Designing a nanobody against the flagellar protein FlgN

An arginine stood out on the helical surface of FlgN from Carboxydothermus, with charged residues on one side and a strip of small and aliphatic side chains on the other. The binder facing it was a 114-residue nanobody.

Target sequence: MEEGIKELFRKEVRLLAELLVIIDEQIQNILEQKIDDFSKNLQKMAGIATEVAEVEKERYAATYGRDFSDEDAEVITALKEHARKVQEKNETLTLLLRQELSFNQFLQKNLLPEGNNSILDRQV

Starting nanobody: QVQLVESGGGLVQVGGSLRLSCVVSGSTFSYAEIGWYRQAPGKRREMVADIIPDDFTEYAGSVKGRFTISRDNAKKTSYLQMNNVKPEDTGVYYCRLVLRGDYWGQGTQVTVSS

Modelled complex:
């Protein structure tokens, strides 16, 4: 694998690692009810996700039609494993968010006057 | 604040072994890329070994088969096991952490003598 292409794989792996850290922080923020911290991280998460997409696009363009050797397998495997972990943790985050929304909807139905718009509907 | 502290350097005979340690504080270690670099007098700092989570490793050709990089996430520590050392392995060894930034330790001296 050419050095320039290997650097694209490494850059993508590094960005996915940053995303894993932020997802873990977001999971913890939900569990500890730290809504302000959760909100501060949303823009950072979106920024890193955008960078991953840009590097992924560059990597696909640079690797189109190429064959990879056994020596290249380590970085490709690292990329796949990081991507799998991001998917798993993002599924966990999504589940926790759905539980929080369901709880807030329960509170809204049972604690707020009939016919009022709830400020809680605009949070998270 | 992220801090990296290397230890385990010293004098070692040609053909001998030495284990370097890098303890990390102030950062989420588990997802970090950790590298070991070395600098001989009058030379540029060069990569020696690199490790990404899930134990994917890369080595400089000059140390492949002789050096082993590893990590212990519970202790927030990376190790560089140096076996069958050669005179050209003499230098200051630096630990590098890459996660949300690029951080370096102060270095530990390794001297290989005959």
């Amino acid at each position: 694998m050419e050095e320039g292409i290997k650097e694209l794989f490494r850059k993508e792996v590094r960005l996915l690692a940053e995303l894993l850290v932020i997802i873990d922080e977001q999971i913890q923020n939900i569990l500890e009810q730290k809504i302000d911290d959760f909100s501060k991280n949303l823009q950072k998460m979106a920024g890193i996700a955008t960078e991953v997409a840009e590097v992924e696009k560059e990597r696909y363009a640079a690797t189109y039609g190429r064959d990879f050797s056994d020596e290249d397998a380590e970085v490709i495997t690292a990329l796949k494993e990081h991507a799998r972990k991001v998917q798993e943790k993002n599924e966990t985050l999504t589940l926790l968010l759905r539980q929080e929304l369901s709880f807030n909807q329960f509170l809204q139905k049972n604690l707020l006057p009939e016919g009022n718009n709830s400020i809680l509907d605009r949070q998270v | 604040q992220v801090q990296l502290v290397e230890s385990g350097g010293g004098l070692v005979q040609v053909g001998g072994s030495l284990r370097l340690s890098c303890v990390v504080s102030g950062s989420t270690f588990s997802y970090a890329e950790i590298g070991w670099y070395r600098q001989a007098p009058g030379k540029r700092r060069e990569m020696v070994a690199d490790i990404i989570p899930d134990d994917f490793t890369e080595y400089a050709g000059s140390v492949k088969g002789r050096f082993t990089i590893s990590r212990d996430n519970a202790k927030k520590t990376s190790y560089l096991q140096m076996n069958n050392v050669k005179p050209e392995d003499t230098g200051v060894y630096y630990c590098r952490l890459v996660l949300r930034g690029d951080y370096w330790g102060q270095g530990t001296q390794v001297t290989v003598s005959s």

Residues were numbered sequentially along each chain, without an antibody numbering scheme, which made that arginine target Arg14. Nothing was measured in a lab: every structure was predicted, and every effect was judged from the modelled interface. Each step tested one binder substitution against the current lead, the best design up to that point.

Step 1. Changing Ile52 to Val in CDR2 made the nanobody less likely to bind, by the model. Isoleucine had packed against target Val13, whereas the variant had no dependable pose. Valine is one carbon shorter and may have fallen short of that nonpolar contact.

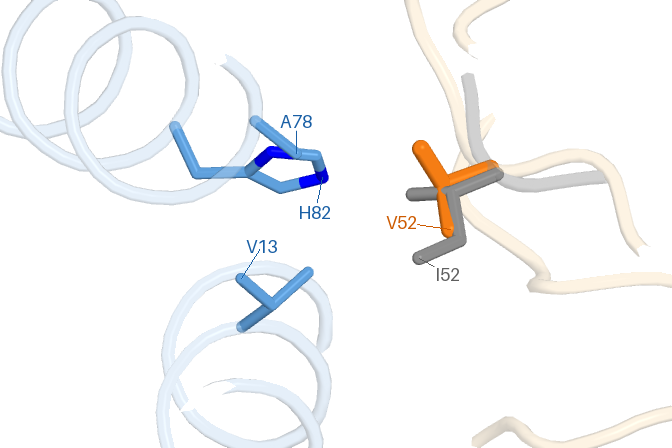
Ile52 to Val near target Val13, Ala78 and His82, with the old side chain gray, the new one orange and target residues blue. Here and below, any dashes link polar atoms that lie close in one sampled model; the text goes by what most predictions agree on, which may be fewer bonds.

Step 2. With Glu58 to Gln in CDR2, the predicted chance of binding fell. The glutamate had formed salt bridges with target Lys6 and Arg10, and the variant could not be placed with confidence. Glutamine has nearly the same shape but is neutral, which suggested that the charge mattered.

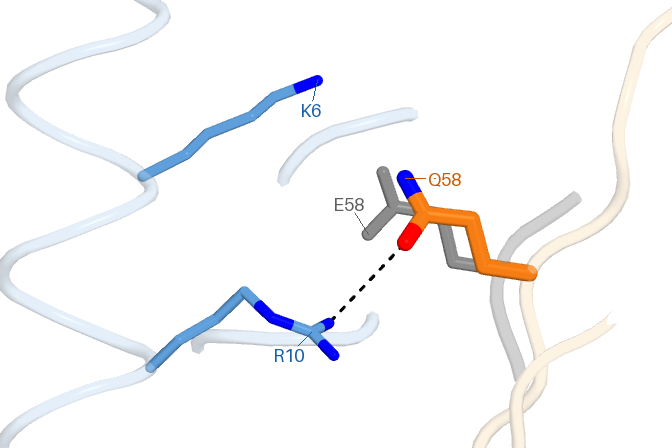
Glu58 to Gln beside target Lys6 and Arg10.

Step 3. Tyr31 to Glu in CDR1 left the design less likely to bind, in the model's view. Tyrosine had packed on target Leu20 and Val21 and hydrogen-bonded to Asp24 and Lys89. No reliable pose emerged for glutamate, which probably covered the nonpolar pair poorly and may have been repelled by Asp24.

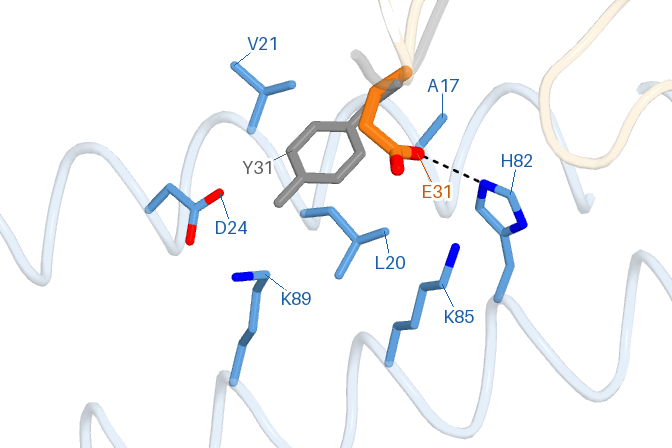
Tyr31 to Glu among target Leu20, Val21, Asp24 and Lys89.

Step 4. After Glu33 to His in CDR1, the model rated binding less likely. The original side chain had made a salt bridge with target Arg14; the variant's placement was uncertain. Histidine, mostly neutral, presumably could not replace that attraction.

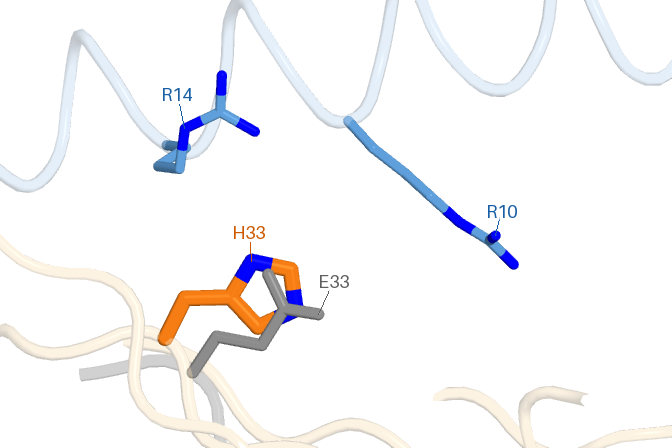
Glu33 to His near target Arg10 and Arg14.

Step 5. Tyr31 to Phe lowered the modelled likelihood of binding. This kept the ring and removed only the hydroxyl that had hydrogen-bonded to target Asp24 and Lys89, yet no convincing pose remained. Together with step 3, it suggested that the position needed both a ring and a polar tip.

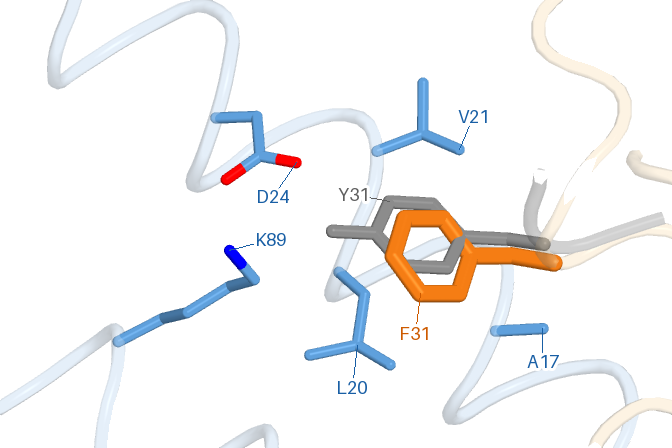
Tyr31 to Phe beside target Leu20, Val21, Asp24 and Lys89.

Step 6. The variant carrying Arg100 to Val in CDR3 was less likely to bind, by the model. Arginine had packed on target Val21 and paired with Glu25, although it lay near the like-charged Lys44. With valine, the model settled on no clear pose. Losing the reach and the salt bridge apparently outweighed any relief from repulsion.

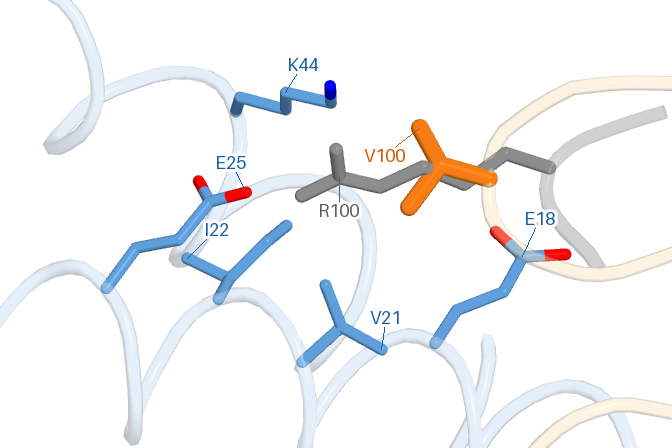
Arg100 to Val near target Val21, Glu25 and Lys44.

Step 7. Gly101 to Arg in CDR3 made predicted binding less likely. Glycine had no consistent contact with the target and the variant had no trustworthy pose, so contacts did not explain the result. The loop may have needed glycine's backbone freedom.

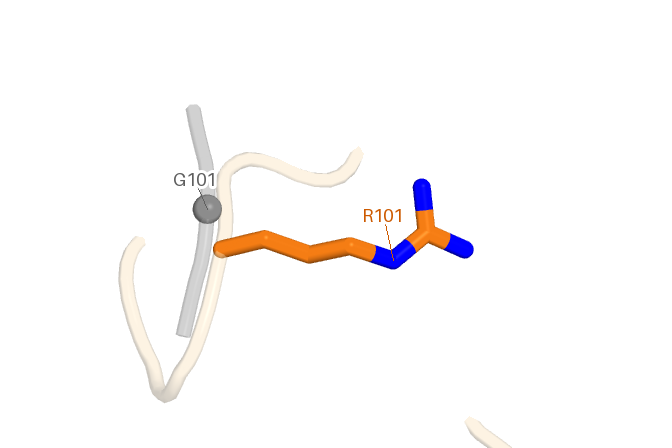
Gly101 to Arg, with no target residue near enough to be drawn.

Step 8. On changing Leu99 to Phe in CDR3, the model found the nanobody less likely to bind. Leucine had rested on target Ala17, Glu18 and Val21, while the variant's pose was unresolved. A rigid, wider ring may have fitted that stretch of helix poorly.

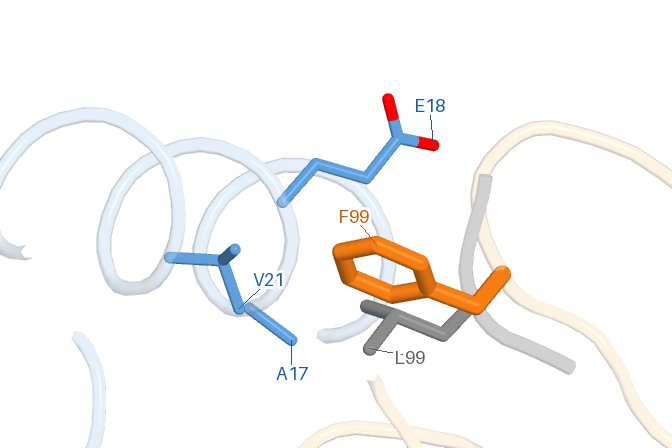
Leu99 to Phe against target Ala17, Glu18 and Val21.

Step 9. Glu33 to Leu reduced the computed chance of binding. Leucine could not reproduce the salt bridge to target Arg14, and the complex was not confidently modelled. Both a polar and a nonpolar replacement had now done worse, pointing to the negative charge as the useful feature.

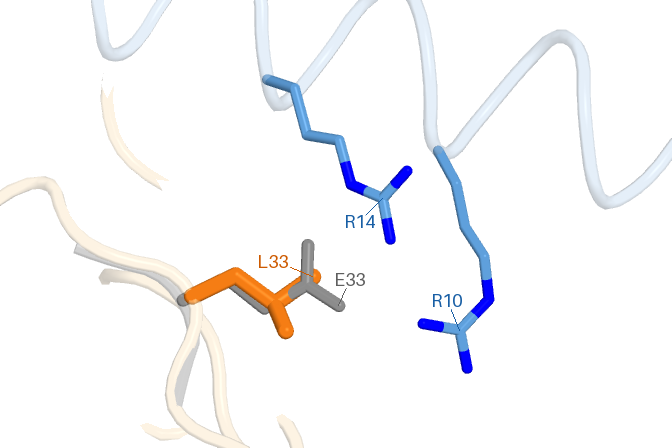
Glu33 to Leu, laid onto the earlier design's pose, near target Arg10 and Arg14.

Step 10. Binding became less likely, by the model, with Phe56 to Asp in CDR2. Phenylalanine had only grazed target Glu74 and Ala78, and the variant gave no reliable pose. Aspartate offered little nonpolar surface and may have put a negative charge too near Glu74.

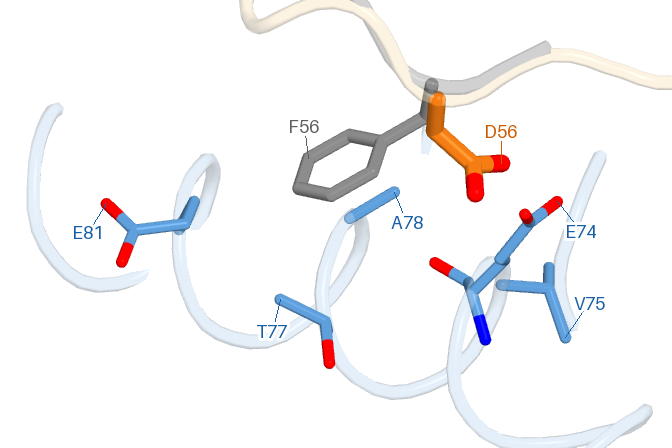
Phe56 to Asp, laid onto the earlier design's pose, near target Glu74, Val75, Ala78 and Glu81.

Step 11. Phe56 to Pro gave a design that the model considered less likely to bind. The ring's light contacts with target Glu74 and Ala78 gave way to an uncertain pose. Proline added no charge, so lost aromatic bulk was a plausible cause shared with step 10, though it could also have distorted the loop.

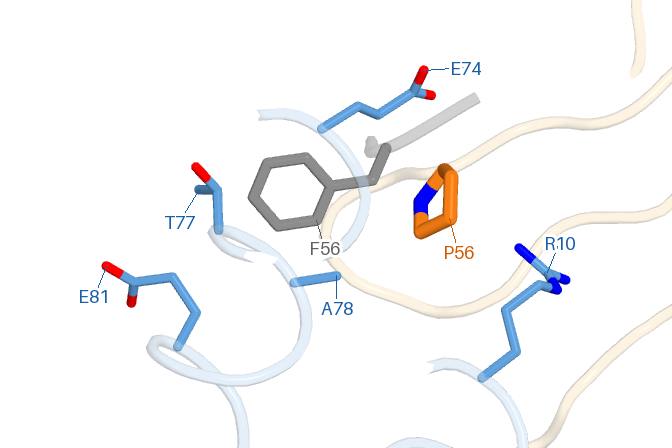
Phe56 to Pro near target Arg10, Glu74 and Ala78.

Step 12. Asp50 to Glu in CDR2 was predicted to make binding less likely. Aspartate had just brushed target Arg10, and the variant could not be positioned reliably. The charge was unchanged, and so slight a contact did not account for the result.

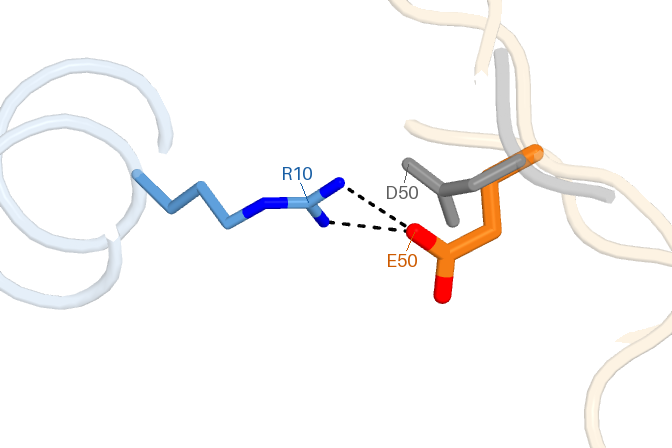
Asp50 to Glu beside target Arg10.

Step 13. Leu99 to Met left the nanobody about as likely to bind, by the model. Methionine gave up leucine's packing on target Ala17, Glu18 and Val21 and only skimmed Arg14. Elsewhere, binder Tyr31 gained packing on target Glu18 but lost its Leu20 packing and Asp24 hydrogen bond. Binder Arg100 traded packing on target Val21 for a salt bridge with Glu18, and binder Asp54 packed on target His82. These shifts seemed to cancel, and the starting design remained the current lead.

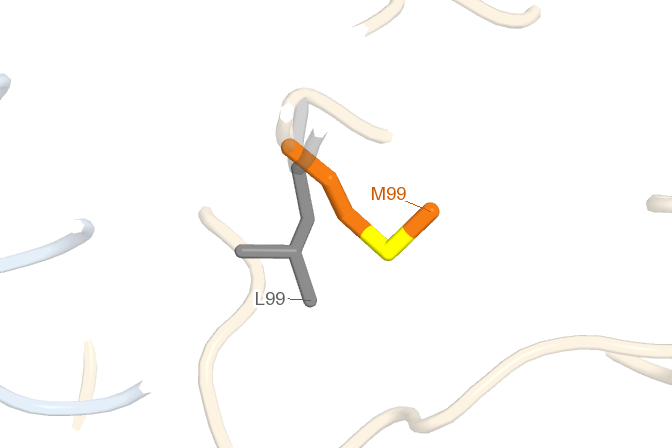
Leu99 to Met, with the old binder laid onto the new pose and no target residue near enough to be drawn.

Step 14. Thr57 to Ile in CDR2 made the nanobody more likely to bind, by the model. Both side chains made only glancing contact with target Glu74, so the contacts offered no explanation. Isoleucine may have steadied the loop itself. The substitution was carried forward in the current lead.

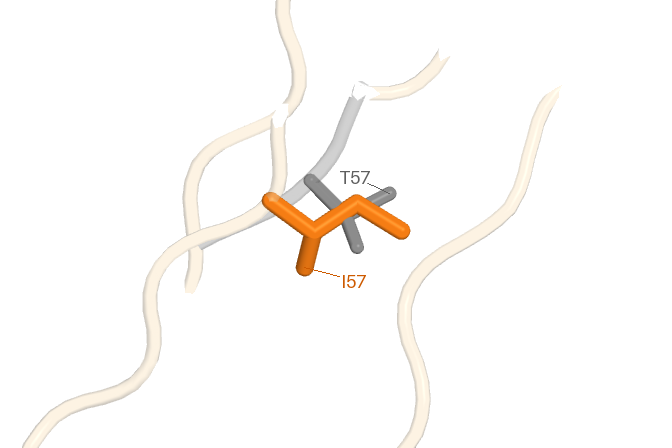
Thr57 to Ile, with no target residue near enough to be drawn.

Step 15. With Pro53 to Thr in CDR2, the predicted chance of binding rose. Proline had scarcely reached target His82, whereas threonine packed on both Ala78 and His82, perhaps because a freer backbone let the loop settle closer. Binder Tyr31 meanwhile lost its packing on target Val21 and Asp24 and its hydrogen bond to Asp24, so those contacts appeared dispensable. Thr53 joined Ile57 in the current lead.

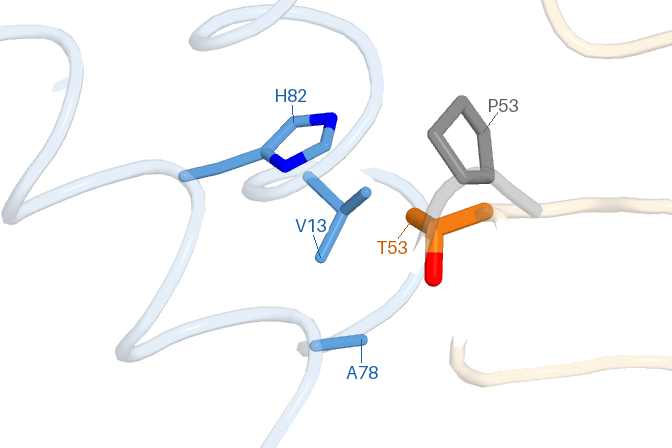
Pro53 to Thr near target Val13, Ala78 and His82.

Step 16. Phe56 to Trp produced a design far more likely to bind, in the model's view. In the current lead, phenylalanine had come to pack on target Lys6, Val75 and Ala78. Tryptophan kept these and added Phe9 and Arg10. Binder Asp55 also gained packing on target Ala78, as did binder Arg100 on target Val21. The larger ring probably filled the space between the helices better, consistent with the poorer results for aspartate and proline. Trp56 was kept.

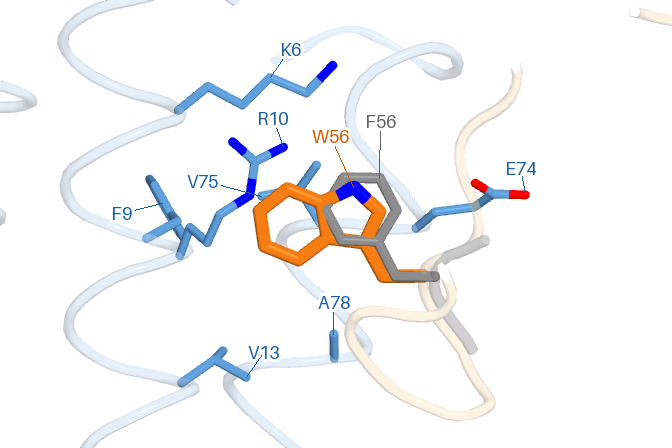
Phe56 to Trp among target Lys6, Phe9, Arg10, Val75 and Ala78.

Step 17. After Ile52 to Glu, the model judged binding far less likely. Isoleucine had by then only lightly touched target Arg10 and Val13. Glutamate packed on Arg10 and formed a salt bridge with Arg14, but binder Asp55 lost its packing on target Ala78, and binder Leu99 on target Glu18. The new ion pair may not have repaid the cost of putting a charge in a partly nonpolar spot. As in step 1, isoleucine seemed the better fit, and it stayed.

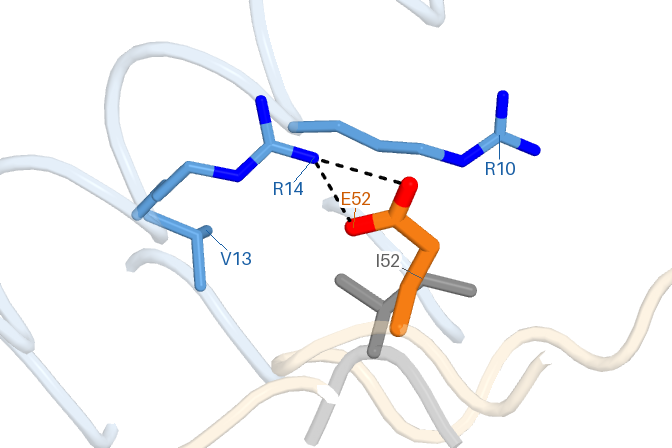
Ile52 to Glu near target Arg10, Val13 and Arg14.

The best design overall came from step 16 and combined Pro53 to Thr, Phe56 to Trp and Thr57 to Ile, all in CDR2. Its interface was confidently modelled, and it was predicted to be far more likely to bind than the starting nanobody.

Final nanobody: QVQLVESGGGLVQVGGSLRLSCVVSGSTFSYAEIGWYRQAPGKRREMVADIITDDWIEYAGSVKGRFTISRDNAKKTSYLQMNNVKPEDTGVYYCRLVLRGDYWGQGTQVTVSS

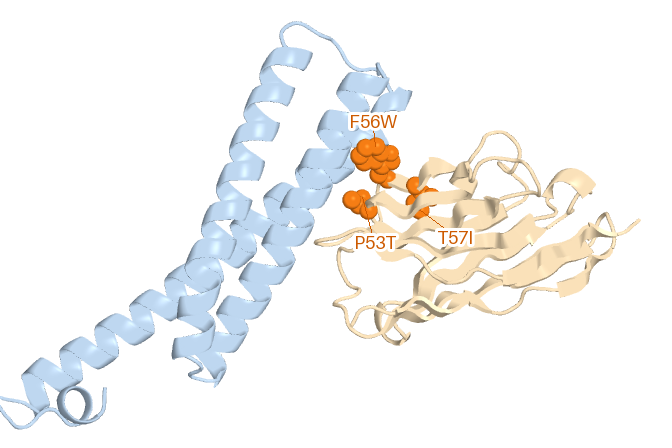
The whole final complex, with the target pale blue, the binder pale orange and the side chains that differ from the start as orange spheres.

For this target, the predictions favored a large aromatic residue at binder position 56, against target Lys6, Phe9, Arg10, Val75 and Ala78. Nearby, they favored threonine at 53 against target Ala78 and His82, and isoleucine at 52 and 57. The target's basic residues called for carboxylates: binder Glu33 for Arg14, and binder Glu58 for Lys6 and Arg10. Further along that helix, the model preferred binder Tyr31 to cover target Ala17 and Leu20 and hydrogen-bond to Lys89, leucine or methionine at binder position 99, and binder Arg100 to pair with target Glu25.

The predictions argued against neutralizing binder Glu33 or Glu58, removing the hydroxyl of Tyr31, shrinking positions 52, 56 or 100, putting phenylalanine at 99, and enlarging Asp50 or Gly101. They also disfavored acidic side chains at binder positions 31, 52 and 56, even where one made a new salt bridge.